# Fitting a nanobody to the strands and tail of a DUF4325 protein

How do you hold on to a surface that is both acidic and greasy? Our target, a DUF4325 domain-containing protein from Sphingobacteriaceae, offers strands where glutamates lie among methionines, and an acidic tail ending in phenylalanine. A binder must cover the nonpolar groups without stranding the charges.

Here is the target: MQEQTIIKVNLSDGDKLSLYKELVQNLDKITALLVGYHFKSRGRVINVSVIESSVEFIKPLMATFMVQYTIGQFNACADVDFTEAATMEMLVDINLEKAEAVITGEYIPEREPDEF

And here is the starting nanobody: QVQLQESGGGLVQAGGSLRLSCAASGTIGSFRSGGWYRQAPGKEREFVATINFDGSTNYADSVKGRFTISRDNAKNTVYLQMNSLKPEDTAVYYCAVRISFFRGLAYWGQGTQVTVSS

Co-folded model of the target and the binder:
């Protein structure tokens, strides 16, 4: 299982700070991507942020970054205090010509216990 | 400069319990996945358990129901709770952590000895 989203970006080149700002402007789309991973468990995704120091280009116009967020659980208790800190690594693939970027979350394999 | 520190191994009687820990340092954010592998003398290293970034787990058939893998993201640590230990669980246990999925970065610990006496 792997989730993706497309964001609009206004970038002139592969500048780390400029990419970070574009990611922050698109936190709604990044949050929607994360919801796709937690919908079945009824986890609520809140407090999403991009870890600025995690933004790293692996080649021109393609970078990895980390988001941190909280998963809230509300279904098993009258008291809704269950929260869990979480992170996800994401890949961003920038198309300057289209002024777009594709953001991809981590892949969850179903049947590969020996992937190390 | 990622480093893994394994602990919790030792000598235990059959039927006993041990808890292994593997703490990762020198990373940005939490590790993406963690796992435990083991190698007995004269045998190939074998899979024991894995835990993904979402907390989902996989176990070798030989340990299901007896071993539990877990993670603490705040401490960047993966654990293996080993219950109902048997002499055949005797091995060097290695932790492995994947630091980056998209960059293909994974690291192995140096191993910790677990010995189960009958």
């Amino acid at each position: 299982m792997q989730e993706q989203t497309i964001i609009k970006v206004n970038l002139s080149d592969g500048d780390k700070l400029s990419l970070y700002k574009e990611l922050v402007q698109n936190l709604d789309k990044i949050t929607a991507l994360l919801v796709g991973y937690h919908f079945k468990s009824r986890g609520r995704v809140i407090n999403v942020s991009v870890i600025e120091s995690s933004v790293e280009f692996i080649k021109p116009l393609m970078a990895t970054f980390m988001v941190q967020y909280t998963i809230g659980q509300f279904n098993a208790c009258a008291d809704v205090d269950f929260t869990e800190a979480a992170t996800m690594e994401m890949l961003v693939d920038i198309n300057l010509e289209k002024a777009e970027a594709v953001i991809t979350g981590e892949y969850i394999p179903e049947r590969e216990p020996d992937e190390f | 400069q990622v480093q893994l520190q394994e602990s919790g191994g030792g000598l235990v009687q059959a039927g006993g319990s041990l808890r292994l820990s593997c703490a990762a340092s020198g990373t940005i954010g939490s590790f993406r996945s963690g796992g435990w592998y083991r190698q007995a003398p004269g045998k190939e290293r074998e899979f024991v358990a894995t835990i993904n970034f979402d907390g989902s787990t996989n176990y070798a058939d030989s340990v299901k129901g007896r071993f539990t893998i877990s993670r603490d993201n705040a401490k960047n640590t993966v654990y293996l709770q080993m219950n109902s230990l048997k002499p055949e669980d005797t091995a060097v246990y290695y932790c492995a952590v994947r630091i980056s999925f998209f960059r293909g970065l994974a690291y192995w610990g140096q191993g910790t000895q677990v010995t189960v006496s009958s």

Every structure and outcome we discuss is calculated, and none is measured. Numbering runs sequentially along each chain, without an antibody scheme. Changes are always in the nanobody, and each variant is compared with the parent sequence, meaning the best design so far.

## S33D, S100T and R103H

We begin with Ser33 in CDR1, which grazes target Phe116. In CDR3, Ser100 hydrogen-bonds to target Glu89, while Arg103 pairs with target Glu56 and rests against Ile58.

The predicted effect is strongly negative, and no reliable complex emerges. Adding an acid and removing a positive charge probably suits this surface poorly, but we cannot assign blame among the changes.

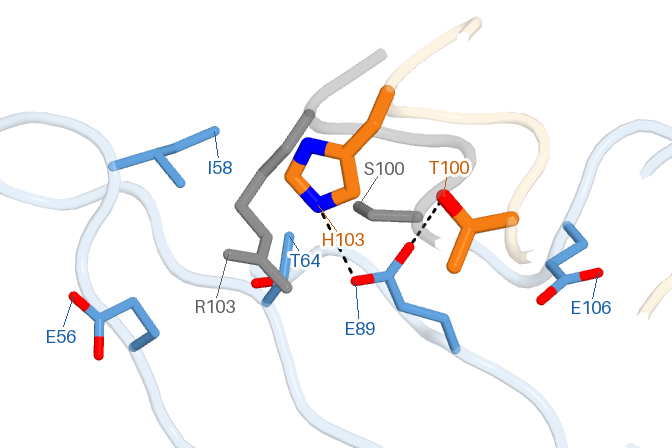
R103H and S100T near Glu56, Ile58 and Glu89, with old side chains gray, new ones orange and target residues blue. These views use one predicted model apiece and draw its polar contacts as dashes; the text goes by what most predictions agree on, which may be fewer bonds.

## S30Y

Ser30, in CDR1, only brushes target Met66 and Thr87. Putting tyrosine there has a large negative predicted effect. The nanobody has no dependable placement, so we have no contacts to explain why. We keep serine.

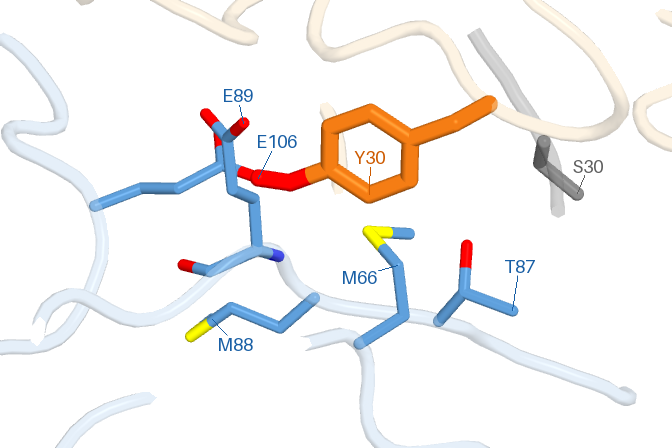
S30Y near target Met66, Thr87 and Met88.

## S33I, T50I and N52Y

Now Ser33, beside target Phe116, changes along with two CDR2 residues. Thr50 lies against target Pro113 and Phe116, and Asn52 lightly touches target Ile108.

Together they have a strongly negative predicted effect, leaving the binding mode uncertain. All three side chains grow, so crowding is plausible, though no single change is isolated.

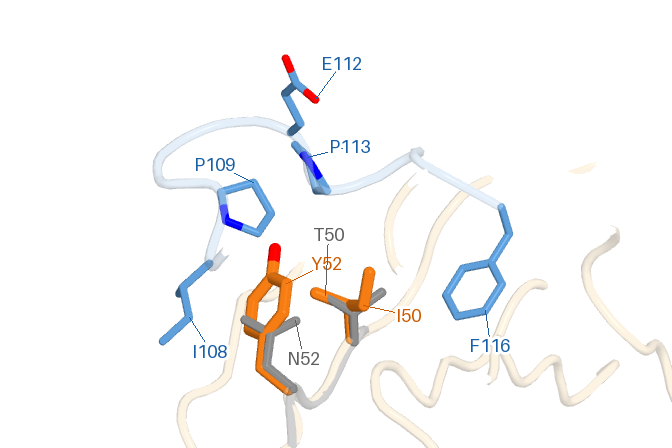
N52Y and T50I, overlaid on the parent's pose, near target Ile108, Pro113 and Phe116.

## G34S, F53L and F102I

Gly34 in CDR1 just reaches target Phe116. Phe53 in CDR2 contacts target Tyr37, Met88, Glu106 and Ile108. Phe102 in CDR3 nestles among target Thr64, Glu89, Met90, Leu91 and residues 104 to 106, its backbone bonded to Glu89.

The predicted effect is sharply negative, with no trustworthy pose. Losing two well-packed rings could account for that, as could the new side chain at position 34.

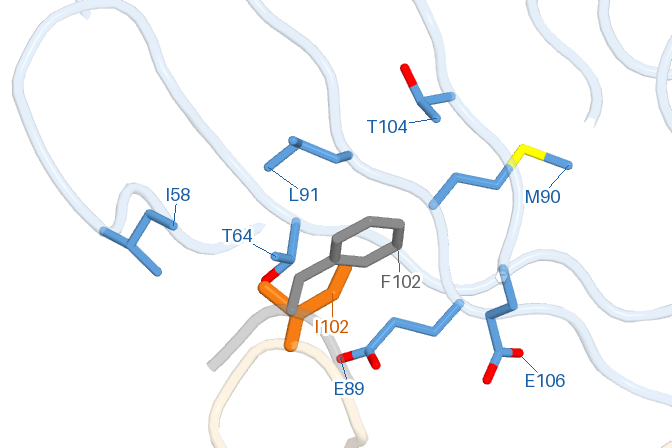
F102I among target Thr64, Glu89, Leu91 and Thr104.

## F102M

Here only Phe102 changes, in its niche by target Thr64, Met90 and Leu91. For methionine, the predicted effect is heavily negative, and the complex is no longer well defined. Hydrophobicity alone seems insufficient: a flat, rigid ring probably fills this space as a flexible chain cannot.

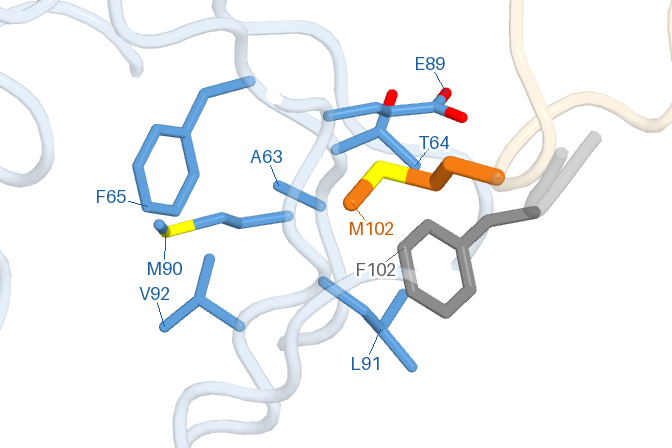
F102M, overlaid on the parent's pose, near target Thr64, Met90 and Leu91.

## T50M

Thr50 sits against Pro113 and Phe116 in the target's tail. With methionine, the predicted effect is about neutral. Met50 keeps both contacts, while framework Trp108 loses touch with Phe116. The longer chain apparently brings no net gain, so the parent sequence stands.

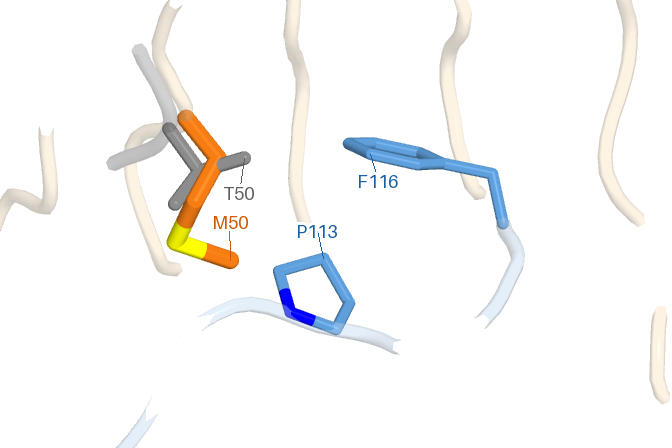
T50M beside target Pro113 and Phe116.

## T50I

What about isoleucine at that same position, against target Pro113 and Phe116? The predicted effect is essentially neutral. Ile50 retains only Phe116, while nanobody Tyr37 and Asn58 gain hydrogen bonds to the backbone of target Phe116 and Glu112, respectively.

The tail seems able to adjust, and T50I alone does not explain the earlier triple variant. Threonine stays.

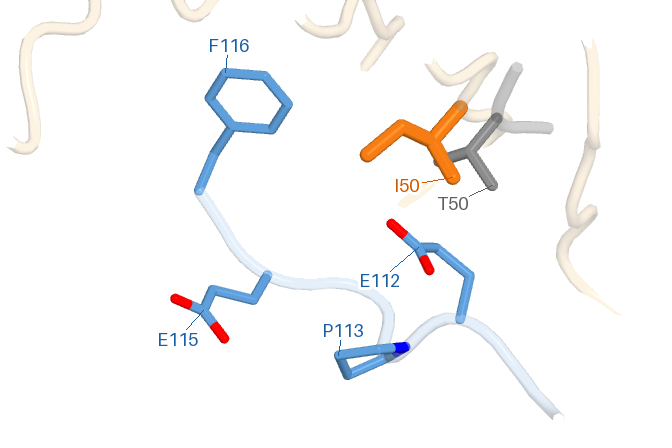
T50I near target Glu112, Pro113 and Phe116.

## D54R

Asp54, in CDR2, makes glancing contact with target Ile108. Reversing its charge has a positive predicted effect.

Arg54 packs against Ile108 and hydrogen-bonds to the backbone of target Tyr37. Elsewhere, nanobody Tyr37 bonds to the backbone of target Asp114 and Asn52 engages target Glu112, although Phe101 loses contact with target Glu106. Replacing an acid with a longer side chain probably helps on this acidic surface. D54R enters the parent sequence.

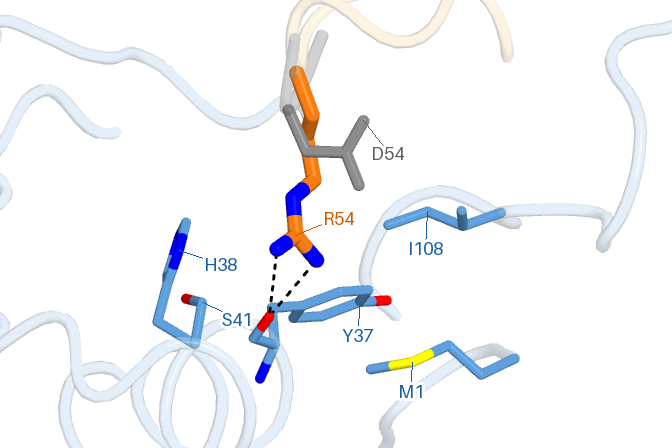
D54R near target Tyr37, His38 and Ile108.

## I28L, S30Q and A96T

In CDR1, Ile28 touches target Ser54, and Ser30 skims target Met66 and Thr87. Ala96, in CDR3, meets target Phe116.

The combined predicted effect is negative. Leu28 keeps its contact, and Gln30 adds hydrogen bonds to target Ala85 and Thr87. But Thr96 has no steady partner, Arg103 loses its salt bridge, and nanobody Tyr37 and Arg54 lose their bonds to the target backbone. Those losses seem to outweigh the local gains, and we keep the parent.

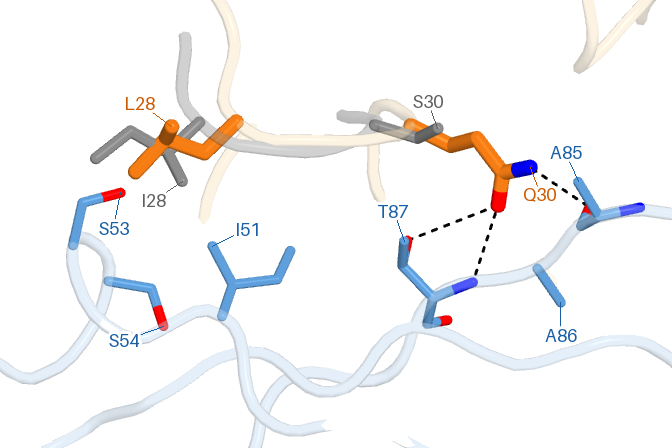
I28L and S30Q near target Ser54, Ala85 and Thr87.

## S33G

Ser33 now lightly contacts target Glu112 and Phe116. Trimming it to glycine gives a negative predicted effect.

Gly33 still grazes Phe116. Nanobody Phe101 regains target Glu106, while Arg103 slips off target Thr64. These small shifts explain little; glycine may simply loosen CDR1. Serine remains.

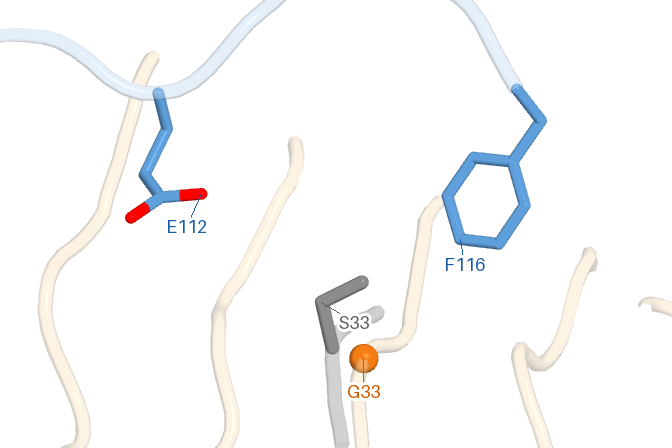
S33G beside target Glu112 and Phe116.

## R32E

Arg32, in CDR1, lies against target Met66, hydrogen-bonds to the backbone and side chain of Thr87, and forms a salt bridge with Glu106.

The predicted effect of glutamate is severely negative, and no credible pose remains. It presumably turns attraction to Glu106 into repulsion, while giving up arginine's hydrogen-bond donors.

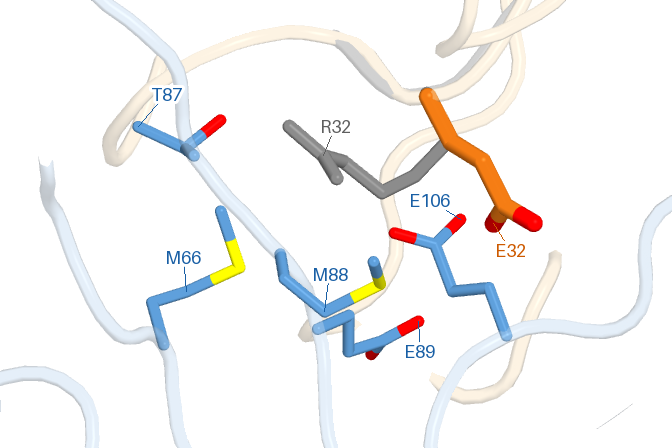
R32E, overlaid on the parent's pose, near target Met66, Thr87 and Glu106.

## S30Y with Arg54 present

Ser30 still only brushes target Met66 and Thr87 when tyrosine is tried in the current parent. This time the predicted effect is positive.

Tyr30 lies along target Ala85, Ala86 and Thr87, and its backbone hydrogen-bonds to Thr87. Those small residues plausibly leave room for a ring. The two S30Y variants differ only by D54R, so background matters, perhaps because a better-anchored nanobody can accommodate tyrosine. We carry S30Y forward.

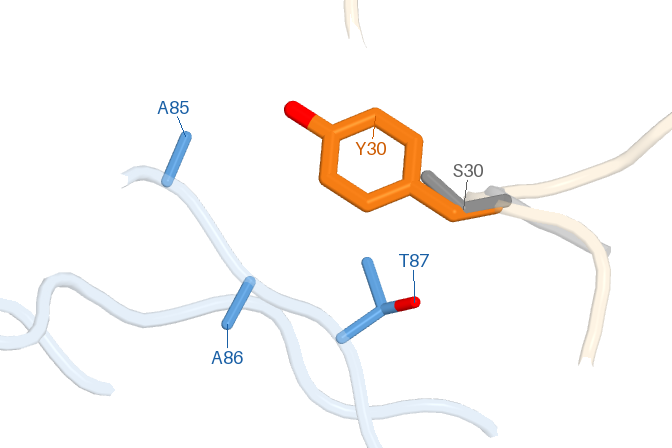
S30Y alongside target Ala85, Ala86 and Thr87.

## G34A

Gly34 has only a faint contact with target Phe116, and alanine adds just a methyl group. The predicted effect is strongly negative.

Ala34 still grazes Phe116, but Arg32 loses target Met66, framework Phe47 loses target Asp114, and Thr50 loses a bond to the backbone of target Pro113. Glycine may allow a tight fit or backbone shape that supports its neighbors, which would also fit the earlier variant containing G34S.

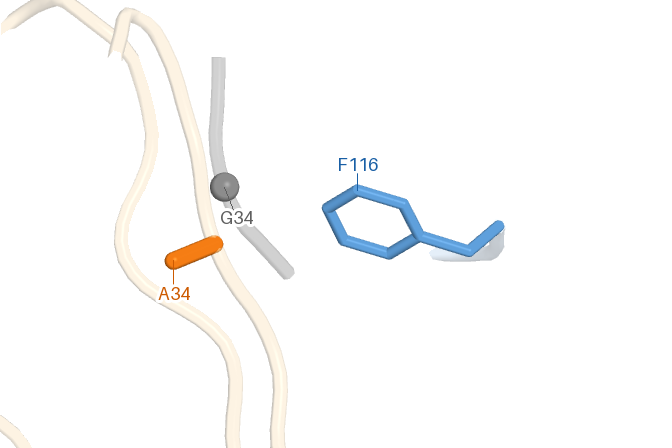
G34A beside target Phe116.

## R32K

In this parent, Arg32 touches target Met66 and Met88, bonds to Thr87 and pairs with Glu106. With lysine, the predicted effect is negative.

Lys32 keeps the salt bridge, Met88 and the bond to Thr87's backbone, but loses Met66 and the Thr87 side-chain bond. Other contacts reshuffle: nanobody Arg71 pairs with target Glu84, while Asn52 releases target Glu112. Charge seems to do only part of the job, with arginine's broad guanidinium group supplying more. Arginine stays.

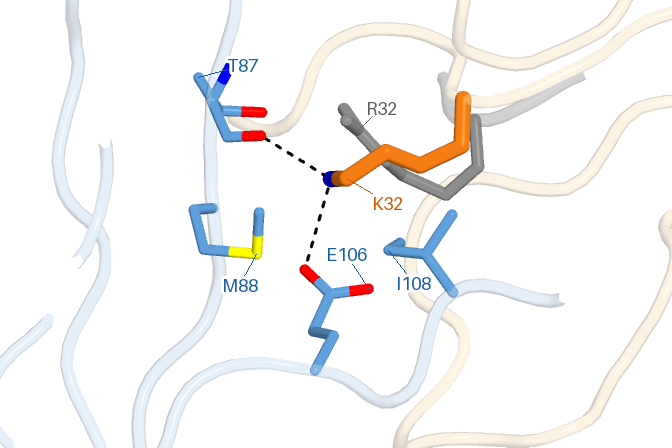
R32K near target Thr87, Met88 and Glu106, with the parent overlaid on the variant's pose.

## S100Y

Ser100 offers its hydroxyl to target Glu89. Tyrosine also carries a hydroxyl, and its predicted effect is very negative, with no settled binding mode. The ring probably holds that group too far out and crowds the spot where CDR3 meets the target strand.

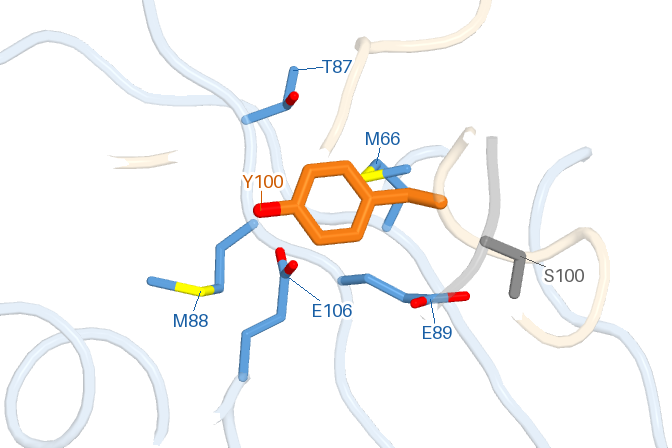
S100Y, overlaid on the parent's pose, near target Met88, Glu89 and Glu106.

## R32G

Glycine removes the side chain with which Arg32 reaches target Met66, Thr87, Met88 and Glu106. We see a large negative predicted effect and no convincing complex. Since no acid is introduced, arginine's own interactions appear important, beyond merely avoiding repulsion.

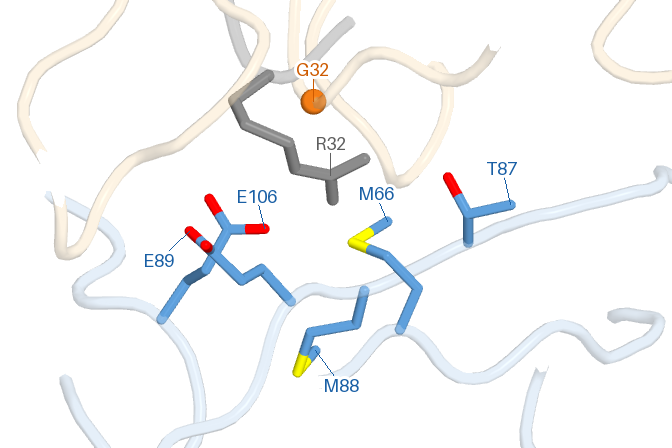
R32G near target Met66, Thr87 and Glu106.

## R54M, N58R and Y59M

These changes all lie in CDR2. Arg54 bonds to target Tyr37's backbone and touches Ile108. Asn58 hydrogen-bonds to target Arg111 and the backbone of Glu112. Tyr59 has no lasting target contact.

The predicted effect is positive. Met54 packs against target Tyr37 and His38, and Phe53 regains that tyrosine. Arg58 keeps the Glu112 bond and adds a salt bridge to target Asp114, despite lying near the like charge of Arg111. Met59 makes no steady contact, and Thr50 loses its bond to target Pro113.

The new packing and salt bridge may both help, but we cannot separate them. All three changes join the parent sequence.

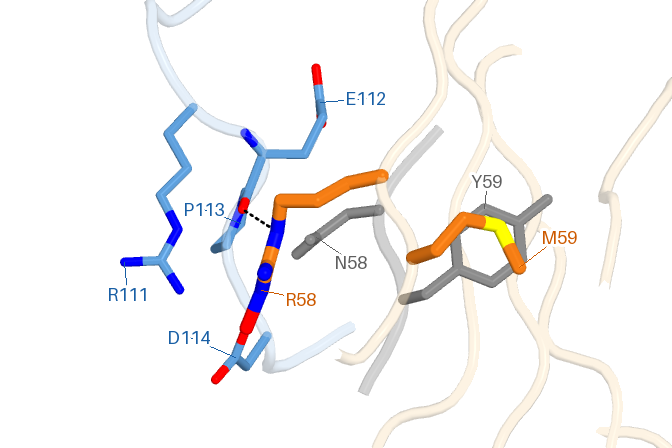
N58R and Y59M, shown with target Arg111, Glu112 and Asp114.

## S100M

Methionine replaces Ser100, the hydrogen-bond partner of target Glu89. The predicted effect is strongly negative, and the nanobody's placement becomes uncertain. Methionine is larger and lacks a hydroxyl. Taken with the tyrosine and threonine variants, this suggests a position suited to a very small donor, though threonine was never tested alone.

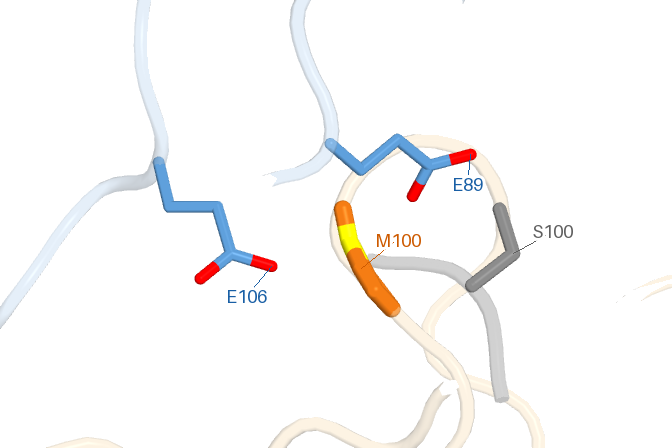
S100M near target Glu89 and Glu106.

## The resulting design

The best design overall carries S30Y, D54M, N58R and Y59M relative to the start. Its predicted binding is far better, and its interface is modelled with confidence.

Its sequence is: QVQLQESGGGLVQAGGSLRLSCAASGTIGYFRSGGWYRQAPGKEREFVATINFMGSTRMADSVKGRFTISRDNAKNTVYLQMNSLKPEDTAVYYCAVRISFFRGLAYWGQGTQVTVSS

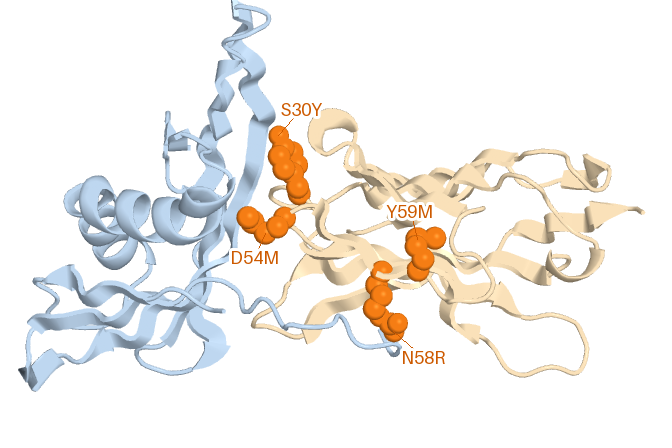
The final complex, with the target pale blue, the nanobody pale orange and side chains that differ from the start as orange spheres.

## What this target wants

At the target's strands, the predictions favor three nanobody residues: Arg32 bridging Thr87 and Glu106, a small Ser100 bonding to Glu89, and aromatic Phe102 beside Thr64 and Leu91. Phe53 adds packing and Arg103 pairs with target Glu56, though neither was changed alone.

Around that core, they favor tyrosine at position 30 against target residues 85 to 87, a benefit seen only after Asp54 was replaced. Position 54 does better with a long, non-acidic side chain near target Tyr37. At the tail, Arg58 reaches target Asp114 as part of a favorable combination, while position 50 tolerates threonine, methionine or isoleucine.

The predictions argue against losing arginine at 32, adding bulk at 100, or giving up the ring at 102. They also favor leaving Ser33 and Gly34 alone, a reminder that a residue can matter even when it has little contact with the target.